Shaping a minibinder against a RelE/ParE family toxin

The starting design was a 68-residue, four-helix minibinder set against a type II toxin-antitoxin system RelE/ParE family toxin from Sessilibacter corallicola.

Target: MDSSPAYILTSTAERDFRNAKRWSNKRWGKEQTRFYFKELDKAANYIAENHESIARKDYLTGSTGLGVYPAKEHYIIYISVDRKTIIIVALIRQSCDVPAILEANNFRISREIAEIRTLLRSEDTTDVM

Starting design: DRERIVRLLRRYGGRNPERQRRILEDPAVFDRFAEAYRYVRRRSSGRRSPSALQLLSQALLAIQIADD

In silico complex, binder last:
């Protein structure tokens, strides 16, 4: 297999990462934040590589079917696309009420996943390169 | 590469218009994004090309690691 594992961010996930960066910079400064985000990237790639083997934690995600993976002080919330690709749908601090947050945002999360799946189906892989 | 990156941002960046504008309109931000884009593209080399959405997502995260 020639390609590396991959992750795709929803708009909500992009915002969550930006907010986490601002939060971390404010609390600990740029050097600690750089290390923190290196660890988040490592975790995201690990999930993409291993998501078929990661046990679901239904007590955190309820019946949404979303995966949850602890990374430093956050949970990465994701869903599988294929063997090597995931969609990251949210980044939620571990101190938060994850089930409540996911329930409150269920419609937006579902819509954003559908948008990405549609874009992937229409994408011309030769055009990107 | 600049034209290719601009097409990527226009095609897929509408999901976050403020981000798209910031990258396209600030040369310093554009250059950092372009560097991250090239890095991710090199890492993903192989028989299959990475998807545009993969490149966008991973380049955005790489910017956050490298530049702040």
């Amino acid at each position: 297999m020639d390609s590396s594992p991959a992750y795709i961010l929803t708009s909500t996930a992009e915002r969550d990462f930006r907010n986490a960066k601002r939060w971390s910079n404010k609390r600990w400064g740029k050097e600690q934040t750089r290390f923190y985000f290196k660890e988040l990237d490592k975790a995201a790639n690990y999930i993409a590589e291993n998501h078929e083997s990661i046990a679901r934690k239904d007590y955190l995600t309820g019946s949404t079917g979303l995966g949850v993976y602890p990374a430093k002080e956050h949970y990465i919330i994701y869903i599988s696309v294929d063997r090597k690709t995931i969609i990251i749908v949210a980044l939620i601090r571990q101190s938060c009420d994850v089930p409540a947050i996911l329930e409150a945002n269920n419609f937006r999360i579902s819509r954003e996943i559908a948008e990405i799946r549609t874009l992937l189906r229409s994408e011309d892989t030769t055009d990107v390169m | 590469d600049r034209e290719r990156i601009v097409r990527l941002l226009r095609r897929y960046g509408g999901r976050n218009p403020e981000r798209q504008r910031r990258i396209l309109e600030d040369p310093a931000v554009f250059d950092r994004f372009a560097e991250a884009y090239r890095y991710v593209r090199r890492r993903s080399s192989g028989r299959r090309s990475p998807s545009a959405l993969q490149l966008l997502s991973q380049a955005l995260l790489a910017i956050q690691i490298a530049d702040d």

The binder's helix 4 lay along the target strand running from Ala6 to Leu9. Near one end, binder Leu53 nestled against target Ile8, Leu119 and Leu120; toward the other, binder Leu61 met target Tyr7, Phe17, Phe37 and Asp41. The binder's first loop and helix 2 reached target Glu14.

All structures and binding changes here were computed, not measured, and reflect how a predictive model judged each interface. Swaps always name binder residues and were made in the parent sequence, meaning the best design so far.

1. Gln54→Leu + Leu60→Glu changed two helix 4 residues that had touched target Ala6 and Glu14, respectively. The pair was predicted to disfavor complex formation, and the parent sequence stayed. No reliable binding pose emerged. A carboxylate beside target Glu14 may have been repelled, though the swaps were not tested separately.

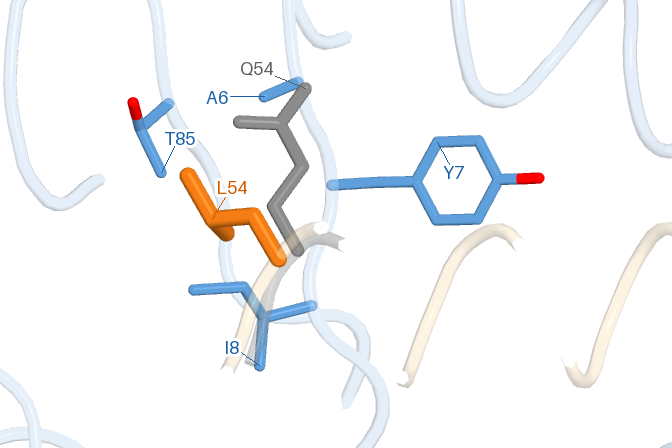
Gln54→Leu overlaid on the parent pose near target Ala6, Ile8 and Thr85, with the old side chain gray, the new one orange and target residues blue. Only one of the repeated predictions is pictured each time, with dashes for its possible hydrogen bonds; the text counts only contacts that most of the models share.

2. In Ser44→Ala + Arg48→Met + Leu61→Gln, Ser44 had no lasting contact, Arg48 grazed target Ser3, and Leu61 sat against the target's aromatic cluster. This mutant was expected to bind less avidly than the parent sequence and could not be placed with confidence. A polar amide probably suited those rings less well than leucine.

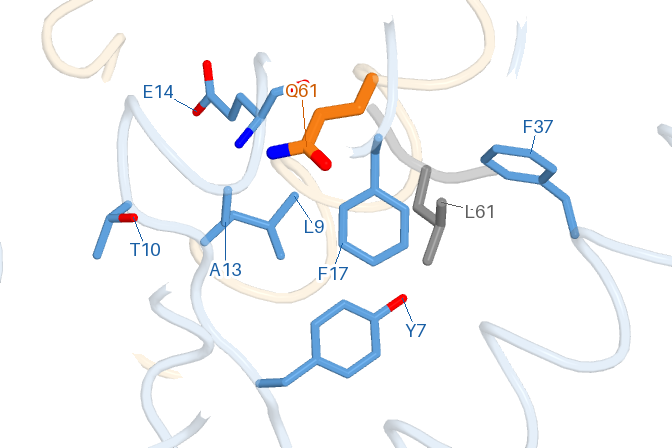
Leu61→Gln overlaid on the parent pose near target Tyr7, Phe17 and Phe37.

3. Ala52→Lys + Leu60→Met replaced an alanine that touched target Val128 and hydrogen-bonded through its backbone to target Glu123, along with the leucine beside target Glu14. When these were introduced, predicted binding held about steady, and they were not kept. Lys52 retained the backbone bond and leaned on Glu123, while Met60 found no stable partner, suggesting that the leucine's contact was dispensable.

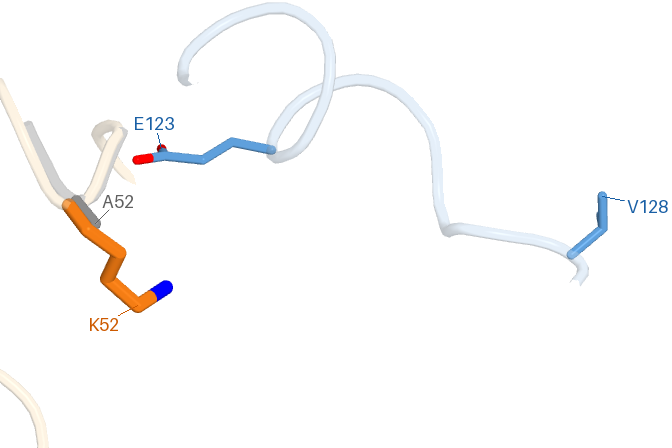
Ala52→Lys beside target Glu123 and Val128.

4. Asn16→Arg + Leu60→Ile + Gln64→Ser altered a loop residue skimming target Glu14 and Arg18, the same leucine, and a glutamine lying against target Lys21 and Phe37. With these introduced, modelled affinity fell and the pose became uncertain. Serine may have been too short to replace the glutamine's packing.

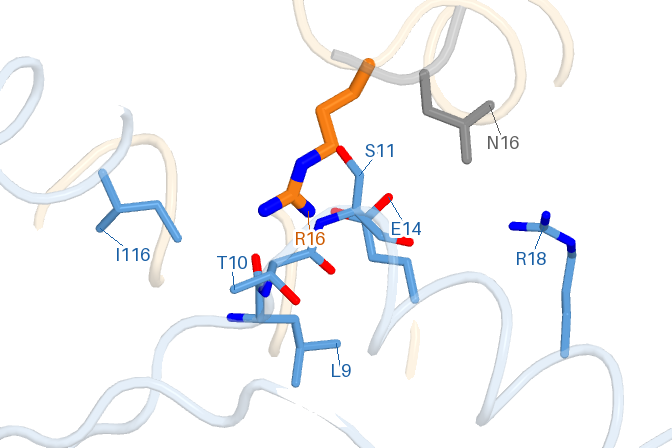
Asn16→Arg overlaid on the parent pose near target Leu9, Glu14 and Arg18.

5. Arg4→Ala + Arg19→Val + Gln58→Leu replaced, in order, residues that touched target Met129, formed a salt bridge with target Glu14, and rested on target Tyr7. The set was predicted to disfavor complex formation strongly. With three contacts altered and no dependable pose, the cause remained open.

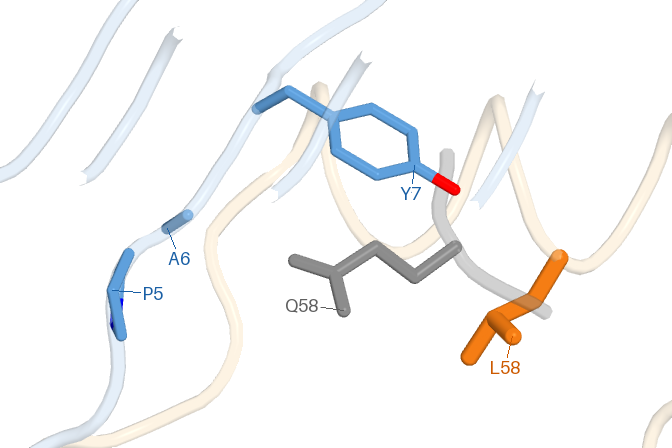
Gln58→Leu overlaid on the parent pose near target Pro5, Ala6 and Tyr7.

6. Asn16→His + Gln58→Leu changed the loop residue near target Glu14 and repeated the swap over target Tyr7. The mutant was expected to bind far less avidly than the parent sequence, and its placement was unresolved. Two large losses sharing Leu58 suggested that the edge of the target strand preferred a hydrogen-bonding neighbor, although neither isolated that swap.

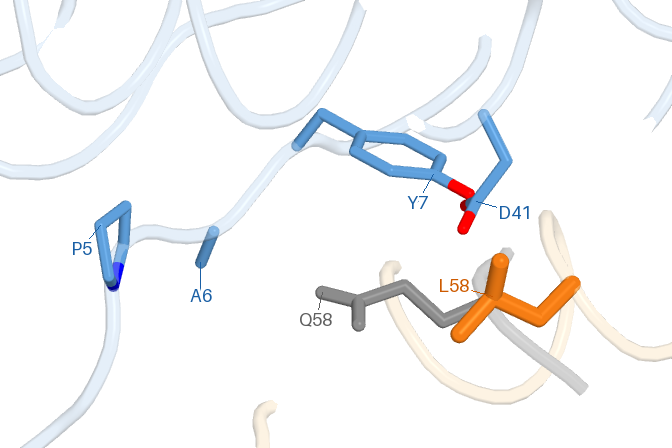
Gln58→Leu overlaid on the parent pose near target Ala6, Tyr7 and Asp41.

7. Tyr37→Ala + Arg47→Lys + Leu60→Phe involved two residues without persistent contacts and the leucine next to target Glu14. When these entered the parent sequence, computed binding was essentially unchanged, so they were set aside. Phe60 reached target Leu9 as well as Glu14, but binder Arg15 lost its salt bridge to that glutamate. The effects may have cancelled.

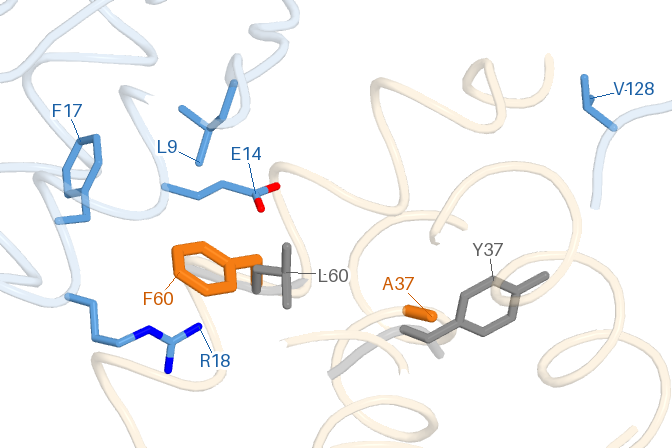
Leu60→Phe and Tyr37→Ala with target Leu9, Glu14, Phe17 and Val128.

8. In Arg19→Glu + Arg41→Ser + Ser51→Ala, Arg19 had paired with target Glu14, Arg41 had hydrogen-bonded to the backbone of target Met129, and Ser51 had brushed target Leu120, Glu123 and Val128. With these swaps, predicted affinity dropped, leaving no convincing pose. The charge reversal at position 19 plausibly turned attraction into repulsion.

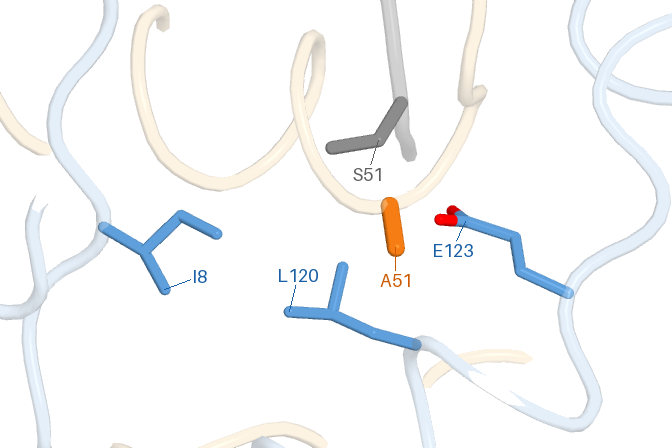
Ser51→Ala overlaid on the parent pose near target Ile8, Leu120 and Glu123.

9. Arg19→Gln + Ser49→Phe exchanged the helix 2 partner of target Glu14 and a loop serine touching target Met129. The pair was predicted to favor complex formation, and this design became the parent sequence. Gln19 hydrogen-bonded to target Arg18, and Phe49 lay against Met129. Binder Arg11 and Arg43 gained salt bridges to target Asp127 and Asp41, respectively. Less positive charge near Arg18, or more nonpolar surface against the methionine, could have helped.

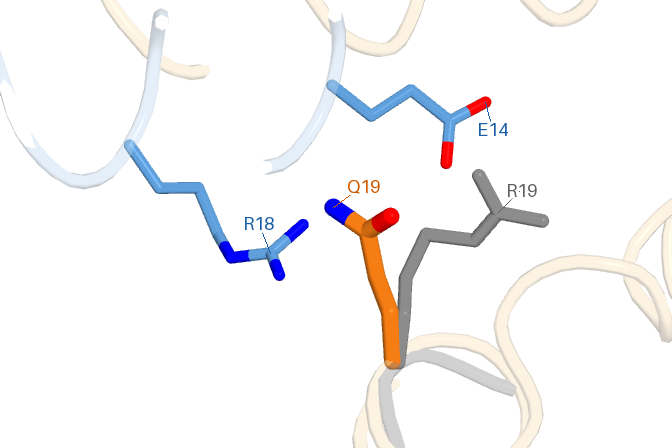
Arg19→Gln beside target Glu14 and Arg18.

10. Arg4→Ala + Ser51→Ala + Gln64→Ser trimmed three side chains. Arg4 had held target Val128 and Met129, Ser51 had grazed target Leu120 and Glu123, and Gln64 had covered target Lys21 and Phe37. The mutant was expected to bind much less avidly than its parent and had no trustworthy pose. Lost packing at both ends of the interface was a plausible cause.

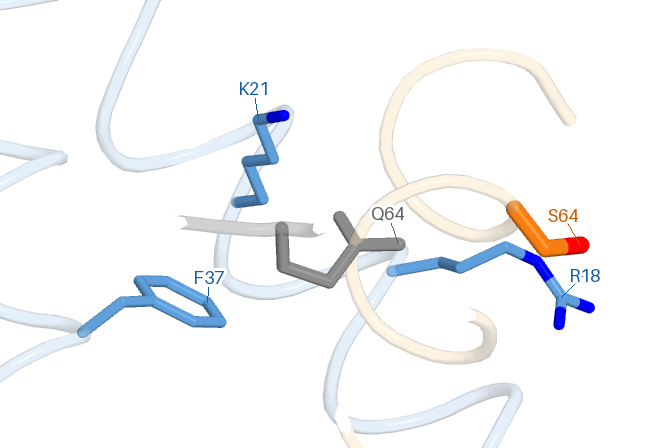
Gln64→Ser overlaid on the parent pose near target Lys21 and Phe37.

11. Gln58→Arg + Ile65→Arg replaced a glutamine hydrogen-bonded to the backbone of target Tyr7 and an isoleucine against target Phe37, Lys38 and Asp41. When both were introduced, predicted binding declined sharply, with no clear docking arrangement. Arg58 may have crowded the strand, and Arg65 may have been repelled by target Lys38.

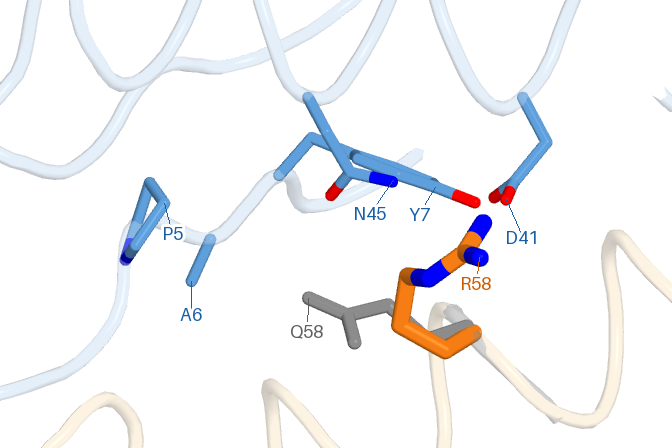
Gln58→Arg overlaid on the parent pose near target Tyr7, Asp41 and Asn45.

12. Leu8→Tyr + Phe49→Gly + Ile65→His altered contacts with target Val128, Met129 and the Phe37 patch, respectively. With these introduced, computed affinity fell steeply, and the binder had no settled position. Glycine removed a side chain and probably loosened its loop, but either of the other swaps could have contributed.

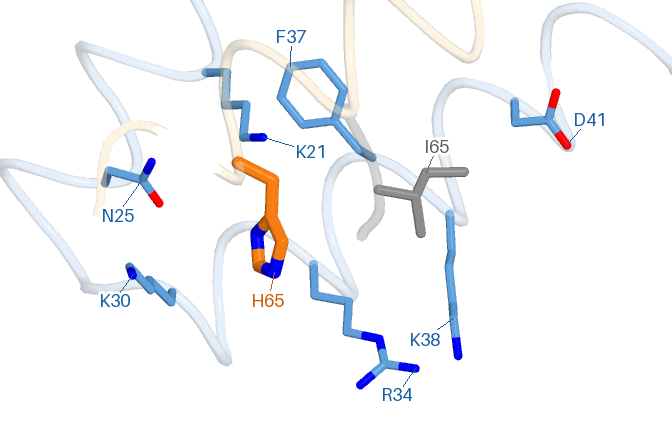
Ile65→His overlaid on the parent pose near target Phe37, Lys38 and Asp41.

13. Arg47→Ala + Phe49→Tyr + Ile65→Leu changed a loop arginine skimming target Asp2 and Ser4, the ring on target Met129, and the isoleucine on the target's Phe37 patch. In the model, these likely disfavored complex formation. Ala47 touched target Met1 and Tyr49 stayed on Met129, but Leu65 no longer reached target Asp41. Binder Arg15 also lost its backbone hydrogen bond to target Ser11, perhaps reflecting a shift in seating.

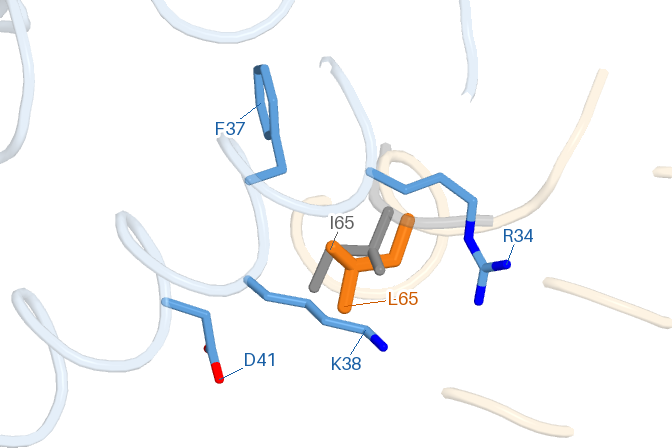
Ile65→Leu beside target Phe37, Lys38 and Asp41.

14. In Asn16→Tyr + Ala52→Arg + Ala66→Ser, Asn16 had hydrogen-bonded to target Glu14, Ala52 had sat on target Glu123, and Ala66 had just reached target Lys21. The mutant was expected to bind far more avidly and became the parent sequence. Tyr16 hydrogen-bonded to the backbone of target Leu9 and lay across target Leu9, Ser11 and Glu14. Arg52 formed salt bridges with target Glu123 and Asp127, and the Ser66 backbone bonded to Lys21. Binder Arg15 traded target Leu9 and Glu14 for Glu115 and Ile116, while binder Glu18 paired with target Arg18. Ring packing and better charge matching probably shared the credit.

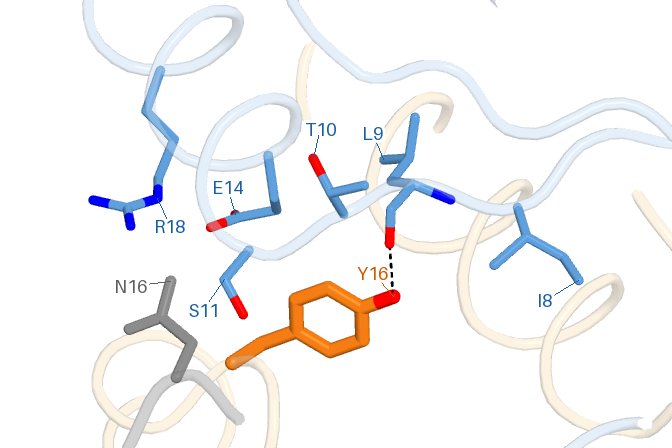
Asn16→Tyr beside target Leu9, Ser11 and Glu14.

15. In Arg15→Pro + Gln20→Arg + Ile65→Gln, Arg15 had engaged target Ser11, Glu115, Ile116 and Leu119, Gln20 had no regular partner, and Ile65 had met target Phe37, Lys38 and Asp41. When these were introduced, predicted binding improved, giving a new parent sequence. Pro15 kept the backbone bond to Ser11 and touched Glu115 and Leu119, Arg20 remained unengaged, and Gln65 rested on Phe37 and Lys38. The contacts did not explain the gain, though proline may have stiffened the loop in a useful shape.

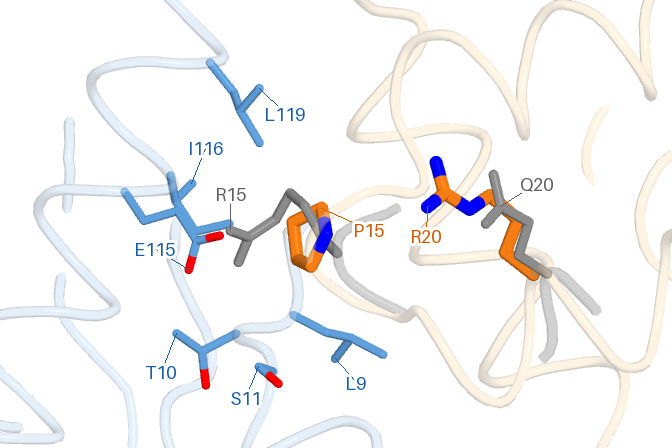
Arg15→Pro and Gln20→Arg with target Ser11, Glu115 and Leu119.

16. Tyr16→Arg + Ser57→Arg replaced both residues that hydrogen-bonded to the backbone of target Leu9. With these introduced, modelled affinity fell greatly, and no credible pose remained. Ser57 had fitted closely against target Tyr7, Ile8 and Leu9, where arginine probably lacked room, and the tyrosine's ring was gone too.

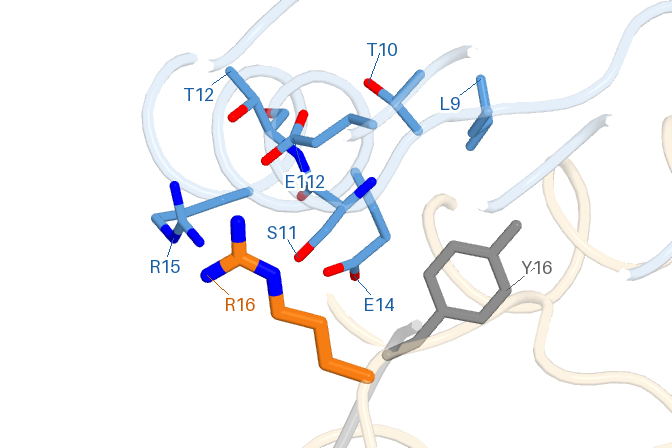
Tyr16→Arg overlaid on the parent pose near target Leu9, Ser11 and Glu14.

17. Tyr12→Leu + Gln19→Leu + Gln65→Phe changed residues lying against target Glu123, Arg18, and Phe37 with Lys38, respectively. This mutant was expected to bind far less avidly than the parent sequence. Leu12 scarcely reached Glu123, Leu19 moved to target Glu14, and binder Glu18 lost its salt bridge to target Arg18. Phe65 added contacts with target Arg34 and Asp41, but nonpolar groups probably made poor partners for these charged surroundings.

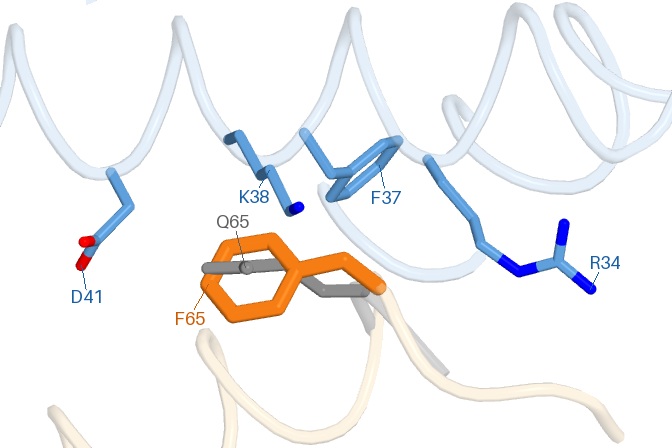
Gln65→Phe beside target Arg34, Phe37, Lys38 and Asp41.

The best overall was design 15, predicted to bind far better than the start and modelled with a confident interface. It carried Arg15→Pro + Asn16→Tyr + Arg19→Gln + Gln20→Arg + Ser49→Phe + Ala52→Arg + Ile65→Gln + Ala66→Ser.

Final design: DRERIVRLLRRYGGPYPEQRRRILEDPAVFDRFAEAYRYVRRRSSGRRFPSRLQLLSQALLAIQQSDD

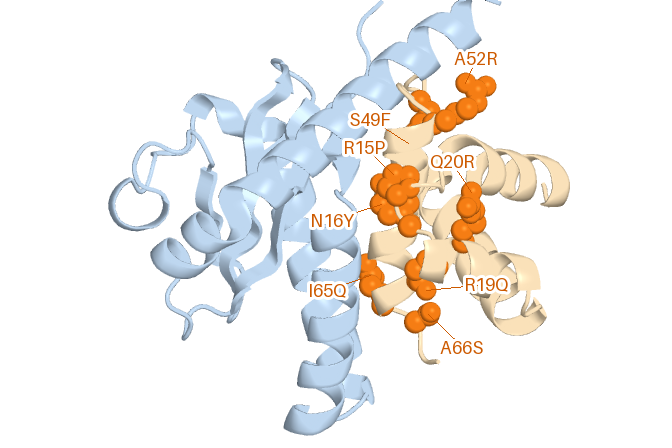
The final complex, with the target pale blue, the binder pale orange and side chains that differ from the start as orange spheres.

For this target, the predictions favored an intact helix 4 face. Binder Leu53 and Leu61 covered the nonpolar patches, small Ser57 bonded to the target strand with Gln54 and Gln58 alongside, and Gln64 spanned target Lys21 and Phe37. Binder position 60 tolerated methionine or phenylalanine.

Around that core, the favored binder had proline at 15, a hydrogen-bonding aromatic at 16, neutral polar glutamines at 19 and 65, and arginine at 52 facing target Glu123 and Asp127. Because swaps always came in groups, each preference remained an inference. The predictions argued against bulk at binder position 57, leucine or arginine at 58, a polar residue at 61, a short one at 64, acidic replacements at 19 or 60 near target Glu14, and greasy replacements for the glutamines along the charged rim.